# Reading an antibody interface with a CDI immunity protein

A tryptophan sits on a strand of the target, its broad aromatic ring sharing the site with a loop tyrosine and many acidic side chains. The target is a CDI immunity protein domain-containing protein from Paracoccus alcaliphilus, and the sequence may be one domain of it.

Target sequence: MNHQRISLPDHLHPVETYFNWISSDDLLRALENFSSGRGFNIEDNTCSFPSDIAEDEGISEDTVDYIEFWSYSGNEEVRVGFDSFEDIIMQISHIEIEKTPENAKLIGDLVKKITSHLKRNA

Starting antibody Fv: VH: EVKLVESGGGLVQPGGSLRLSCATSGFIISRSTMAWVRQPPGKALEWLAFIINLGNTETTDYSASVKGRFTISRDNSQSILYLQMNTLRAEDSATYYCARSRKGSFSLFYWGQGTLVTVSA VL: QVLMTQTPLSLPVSLGDQASISCRSSQSLSYKYSKNNLEWYLQKPGQSPKLLIYKASNRASGVPDRFSGSGSGTDFTLKISRVEAEDLGVYYCFQVLNGPFTFGGGTKLEIK

Modelled complex:
Amino acid sequence: MNHQRISLPDHLHPVETYFNWISSDDLLRALENFSSGRGFNIEDNTCSFPSDIAEDEGISEDTVDYIEFWSYSGNEEVRVGFDSFEDIIMQISHIEIEKTPENAKLIGDLVKKITSHLKRNA
Amino acid sequence: EVKLVESGGGLVQPGGSLRLSCATSGFIISRSTMAWVRQPPGKALEWLAFIINLGNTETTDYSASVKGRFTISRDNSQSILYLQMNTLRAEDSATYYCARSRKGSFSLFYWGQGTLVTVSA
Amino acid sequence: QVLMTQTPLSLPVSLGDQASISCRSSQSLSYKYSKNNLEWYLQKPGQSPKLLIYKASNRASGVPDRFSGSGSGTDFTLKISRVEAEDLGVYYCFQVLNGPFTFGGGTKLEIK
């Protein structure tokens, strides 16, 4: 189901697909993982944080300054810088809070933790 | 360091079966796309199969030349990739490679040394 | 099934020459937002294949910049600006649009 959370330029299509098609329950799980510096994969779509990329490539985490999205069905990958990722997270969180106001406090707290984590590593 | 080591190749008669193994280390096998590729002596590379986890679902796909006869699988706890080869034919004679993609890709960044399978009467 | 055609089958060169290898697919390797699902591999004598280029033009880690890939749609090219002895072997293109994935027939780069 398309939750219509965000509209992005064509080159960010895997990111748009990820956040528009992830369920509200899985989005909370994803935000929790993001707040701990880990990605979260849903069905045909992956989101990998610097720790995941470093582990997969056998490199130091501090050399990775992006978050990677990949769509299996389109074999499309894109790298998102931390500032752009924070802007995207802020956008999707506002829409999700409107749809699930009972989760507003939880989502807000998770977004603050994500922002803090990314700034420590920036 | 990523390491892939194939084993289980050898001589087998037509119609026979073989199970190839690929021992892996230096990465989490369940987070990777794993593949088998073969090469008959003096001939081109041929992609055979992949295995990937998409969420909680393990997804596989096969080339038409081996679909229904070969099965890719893995033991994630032991970090071993398998290729079960049934109903072997002379044209299956080749060096068989296991290969690993990085997360978020089908690109084959890491390859084993290969194991030789000879199907001959 | 996507057919991959490489030319030439054999490419004799002198060391220091520029080399150019062509790969043509039977259908576009771009679909919607997914573009240029074409890779290049080198197999040196007695060795396993090694990824050189992915997404038509991106060099894999550790690949020298004398290797460059170009093209889109159905027509792709690998260029080597100055051939060195370590570049000799068989080059394969490989499509990864959707399964089943397919290799080209190979191009042998060898000394004249």

Every structure and outcome here is computed, with no affinity measured. HC and LC mark the antibody's heavy and light chains, each numbered sequentially from its first residue. Each mutant is compared with the reference, the best design so far.

## HC I to Y at position 28

Problem: What happens when an aromatic ring replaces this isoleucine in CDR-H1?

Solution: The mutant comes out behind in the prediction. HC I28 rests against target E55, whereas the tyrosine cannot be placed reliably. The ring may be too bulky, but there are no new contacts to confirm that. Isoleucine stays.

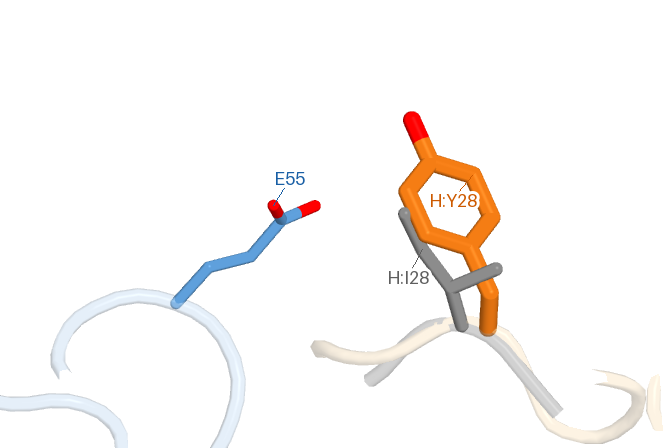
HC I to Y at position 28 beside target E55, with the old side chain gray, the new one orange and the target blue. These views use one predicted model apiece and draw its polar contacts as dashes; a bond that most other predictions lack is treated as absent in the text.

## HC G to T at position 104

Problem: Glycine has no side chain. What does a small, polar one do here in CDR-H3?

Solution: The prediction puts the two about level. HC T104 keeps glycine's backbone hydrogen bond to target W70, lies against target W70 and E68, and hydrogen bonds to the latter. The added contacts bring no clear advantage, so glycine remains.

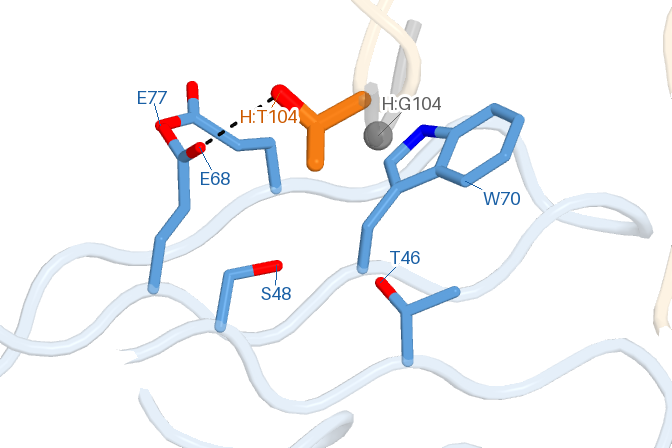
HC G to T at position 104, with target E68, W70 and E77.

## HC G to H at position 104

Problem: How does histidine's ring fare at the same position?

Solution: Histidine comes out behind in the prediction. The backbone of HC G104 hydrogen bonds to target W70, while the mutant's arrangement is uncertain. Limited room is a reasonable guess, since the smaller threonine is tolerated. The reference stands.

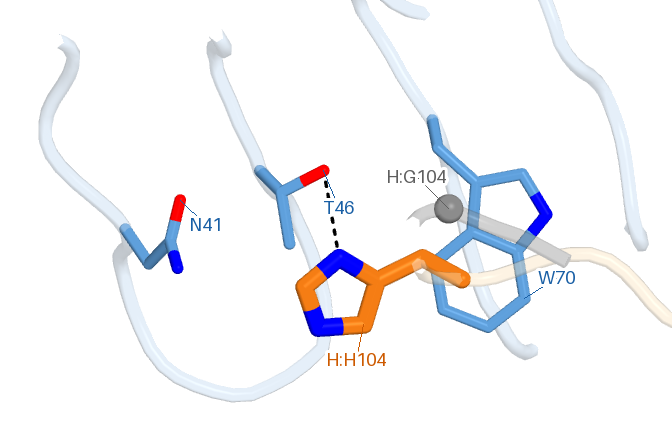
HC G to H at position 104, with target N41, T46 and W70.

## LC K to T at position 55

Problem: What follows from making this CDR-L2 lysine short and neutral?

Solution: The predicted result is roughly a tie. LC K55 hydrogen bonds to the backbone of target N75, and threonine makes no lasting contact. Elsewhere, HC R31 gains a salt bridge to target D56, while HC R102 loses its bridge to target E68. These changes may offset each other. Lysine is kept.

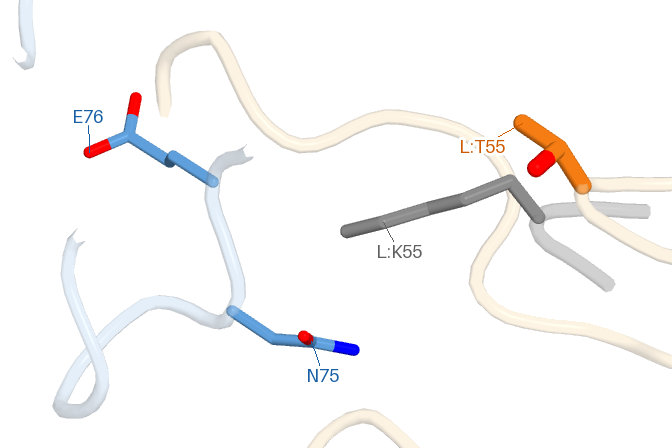
LC K to T at position 55, near target N75 and E76.

## LC S to R at position 34

Problem: How does a long, positive side chain compare with serine in CDR-L1?

Solution: In the prediction, arginine falls behind. LC S34 nestles against target G74 and hydrogen bonds to the backbone of target G74 and N75. Arginine has no dependable placement, perhaps because such a close approach to a loop suits a short side chain. Serine stays.

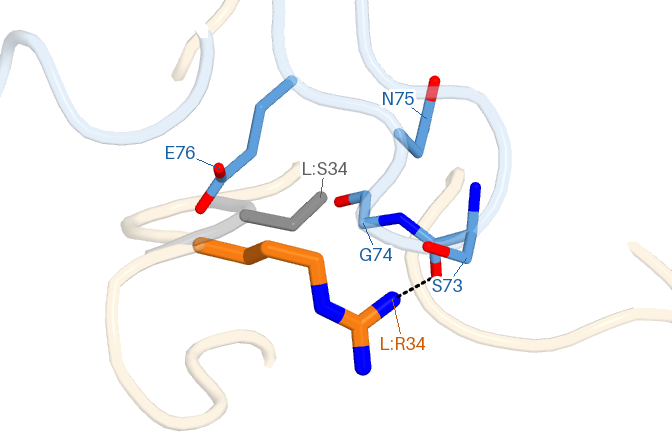
LC S to R at position 34, with target S73, G74, N75 and E76.

## HC G to N at position 104

Problem: What does asparagine's compact amide do in place of the CDR-H3 glycine?

Solution: It finishes about even in the prediction. HC N104 preserves the backbone hydrogen bond to target W70, leans on that residue, and adds hydrogen bonds to target T46 and E68. Polar groups must give up water to pair, which may cancel the benefit. Glycine is retained.

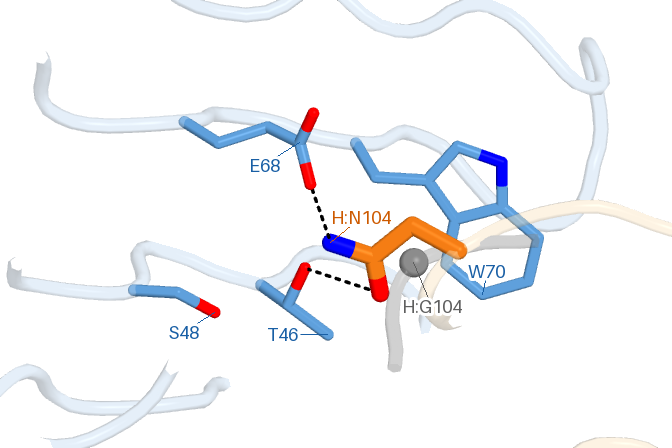
HC G to N at position 104, with target T46, S48, E68 and W70.

## HC K to I at position 103

Problem: What happens when a CDR-H3 lysine gives way to a branched hydrocarbon?

Solution: This mutant comes out far ahead in the prediction. HC K103 lies against target D56 without forming a salt bridge. Isoleucine touches both D52 and D56 in the target's helical stretch, and its backbone hydrogen bonds to D56. HC R100 also gains a salt bridge to target D56, although HC R102 loses its bridge to target E68.

Isoleucine plausibly seats the loop better against the helix, leaving a nearby arginine to pair with the charge. The mutant becomes the reference.

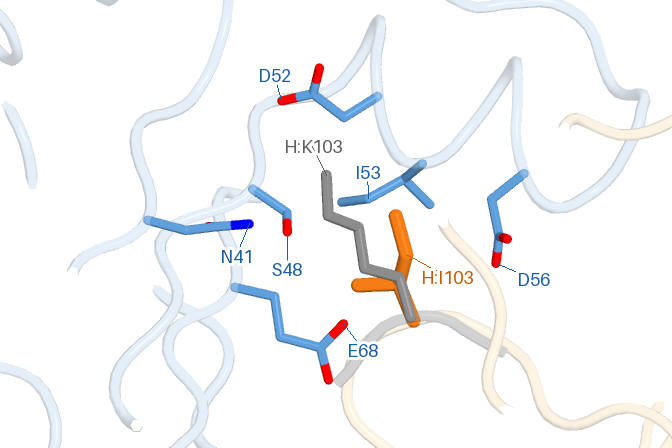
HC K to I at position 103, with target D52, I53 and D56.

## HC G to Y at position 104

Problem: With isoleucine now next door, how does tyrosine fare here?

Solution: Tyrosine lands far behind in the prediction. In this reference, HC G104 only grazes target E68, W70 and E77, and the mutant yields no trustworthy arrangement. As with histidine, a ring may need more space than the position offers. Glycine stays.

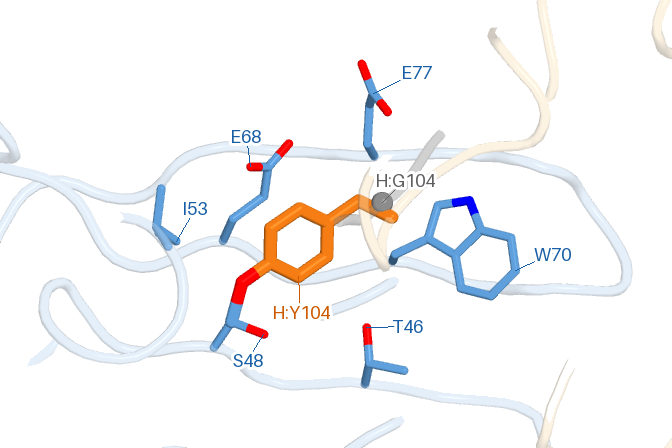
HC G to Y at position 104, with target E68, W70 and E77.

## HC F to L at position 106

Problem: What comes of exchanging a CDR-H3 aromatic ring for leucine?

Solution: Leucine comes out ahead in the prediction. Both side chains sit against target W70, Y72 and N75. Elsewhere, HC L54 gains contact with target D44, while HC R102 loses its salt bridge to target E57, and LC S34 and LC V96 lose hydrogen bonds to target N75.

These contacts do not readily explain the gain, though leucine may fit the aromatic patch more comfortably. HC L106 joins HC I103 in the reference.

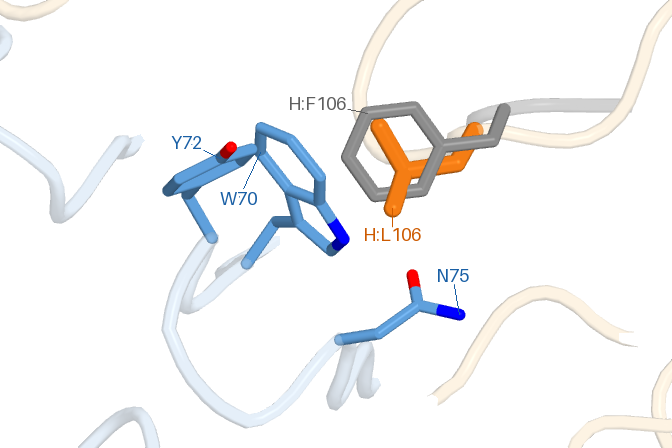
HC F to L at position 106, with target W70, Y72 and N75.

## HC G to R at position 104

Problem: What does a flexible, positive side chain do in place of this glycine?

Solution: The prediction leaves the mutant far behind. Glycine's backbone hydrogen bond to target W70 disappears. HC R104 presses against target E68 and W70 and forms salt bridges with target D56, E57 and E68, but also approaches the positive target R79. HC R102 regains its bridge to target E57.

Repulsion and the lost backbone bond may contribute, although bulk is the explanation that also fits histidine and tyrosine. New salt bridges alone do not make a better design, and the reference is unchanged.

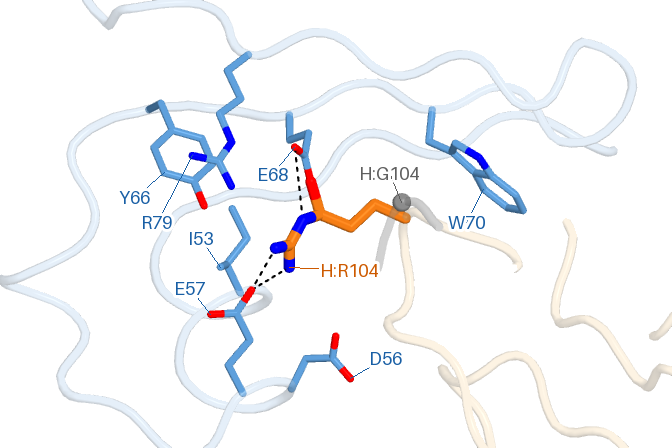
HC G to R at position 104, with target D56, E57, E68, W70 and R79.

## HC L to V at position 106

Problem: How does a still smaller hydrophobic residue compare at this CDR-H3 position?

Solution: Valine comes out behind in the prediction. It keeps leucine's contact with target W70 and Y72 but no longer reaches target N75. Leucine may therefore offer enough reach without phenylalanine's bulk, and it stays.

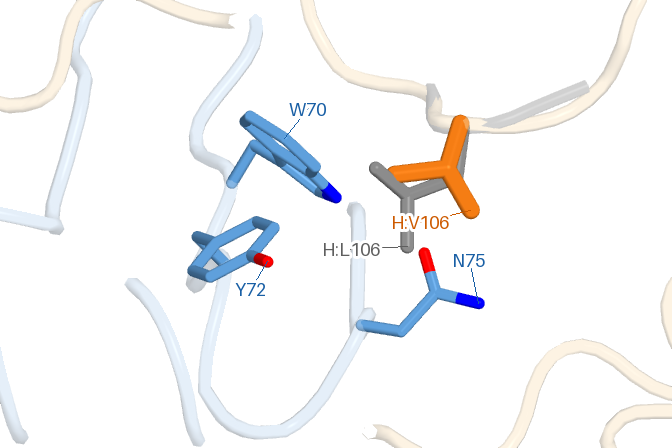
HC L to V at position 106, with target W70, Y72 and N75.

## LC Y to T at position 54

Problem: What happens when this framework tyrosine becomes threonine?

Solution: The two run about level in the prediction. LC Y54 merely brushes target E77, and threonine has no persistent contact, so there is probably little to lose. The substitution is not carried forward.

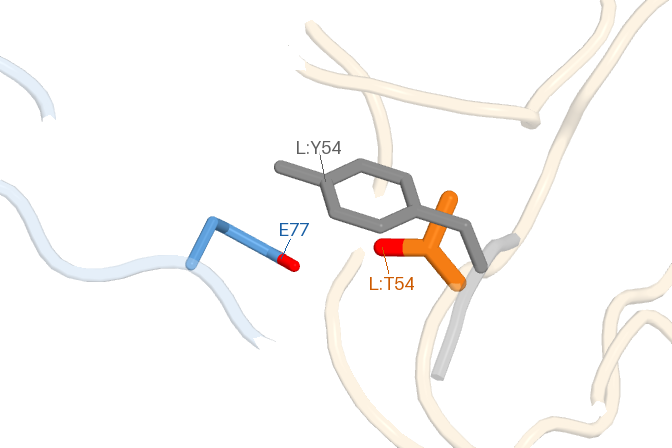
LC Y to T at position 54, near target E77.

## LC S to L at position 30

Problem: What does a hydrophobic side chain do in place of this CDR-L1 serine?

Solution: The mutant moves ahead in the prediction. Neither residue touches the target consistently, but the neighbouring contacts shift. LC Y31 now meets target G74 and E76, while LC Y33 leaves target H13 and LC S34 loses its hold on target G74. HC R102 recovers its salt bridge to target E57.

The effect seems indirect, perhaps a reshaping of CDR-L1. LC L30 enters the reference.

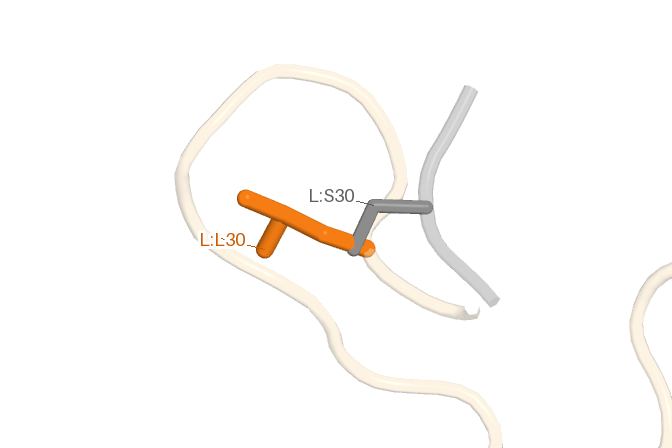
LC S to L at position 30, with no target residue near enough to draw.

## HC I to R at position 103

Problem: What happens when positive charge returns to this CDR-H3 position as arginine?

Solution: Arginine comes out far behind in the prediction. It still touches target D52 and D56 and adds a salt bridge to the latter, while HC Y110 gains contact with target E57. However, isoleucine's backbone hydrogen bond to target D56 is gone. Lysine lacks that bond too, suggesting that the seating of the backbone matters more here than charge. Isoleucine stays.

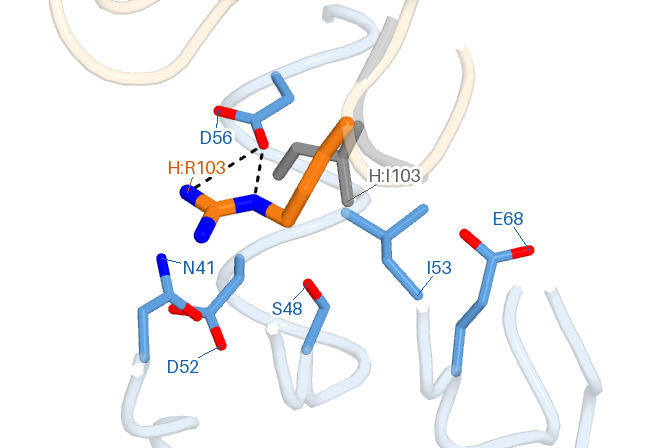
HC I to R at position 103, with target D52, I53 and D56.

## The final design and what the target wants

The best design combines HC K to I at position 103, HC F to L at position 106 and LC S to L at position 30. It comes out far ahead of the start in the prediction, with a confidently modelled interface.

Final sequence: VH: EVKLVESGGGLVQPGGSLRLSCATSGFIISRSTMAWVRQPPGKALEWLAFIINLGNTETTDYSASVKGRFTISRDNSQSILYLQMNTLRAEDSATYYCARSRIGSLSLFYWGQGTLVTVSA VL: QVLMTQTPLSLPVSLGDQASISCRSSQSLLYKYSKNNLEWYLQKPGQSPKLLIYKASNRASGVPDRFSGSGSGTDFTLKISRVEAEDLGVYYCFQVLNGPFTFGGGTKLEIK

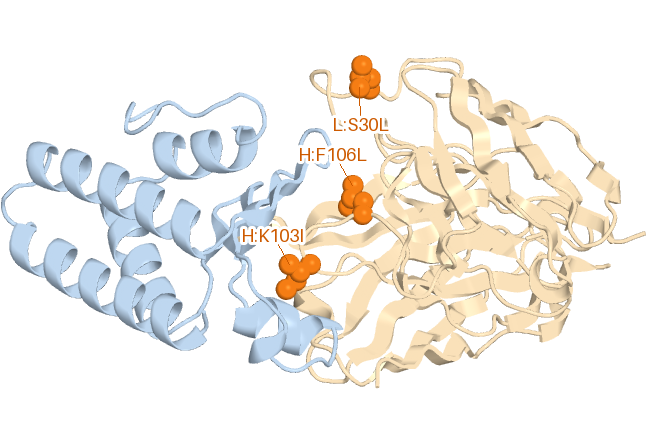
The final complex, with the target pale blue, the antibody pale orange and the substituted side chains as orange spheres.

At the target's acidic helix, the predictions favor isoleucine at HC 103, its backbone bonded to target D56. Charge pairing comes from HC R31, HC R100 and HC R102, which meet target E55, D56 and E57 respectively. Against target W70 and Y72, they favor a medium-sized hydrophobic residue, leucine, at HC 106, with HC F50, HC I52 and HC L54 completing the patch.

Around target G74 and N75, the modelled contacts come from LC Y31, LC N37, LC K55 and LC L97, though the lysine can give way to threonine with little change. Leucine at LC 30 appears to help indirectly.

The predictions favor keeping HC 104 small: glycine suffices, and threonine or asparagine is tolerated. They disfavor rings or arginine there, long positive side chains at HC 103, valine at HC 106, tyrosine at HC 28 and arginine at LC 34. Even on this acidic surface, fit appears to count for more than added positive charge.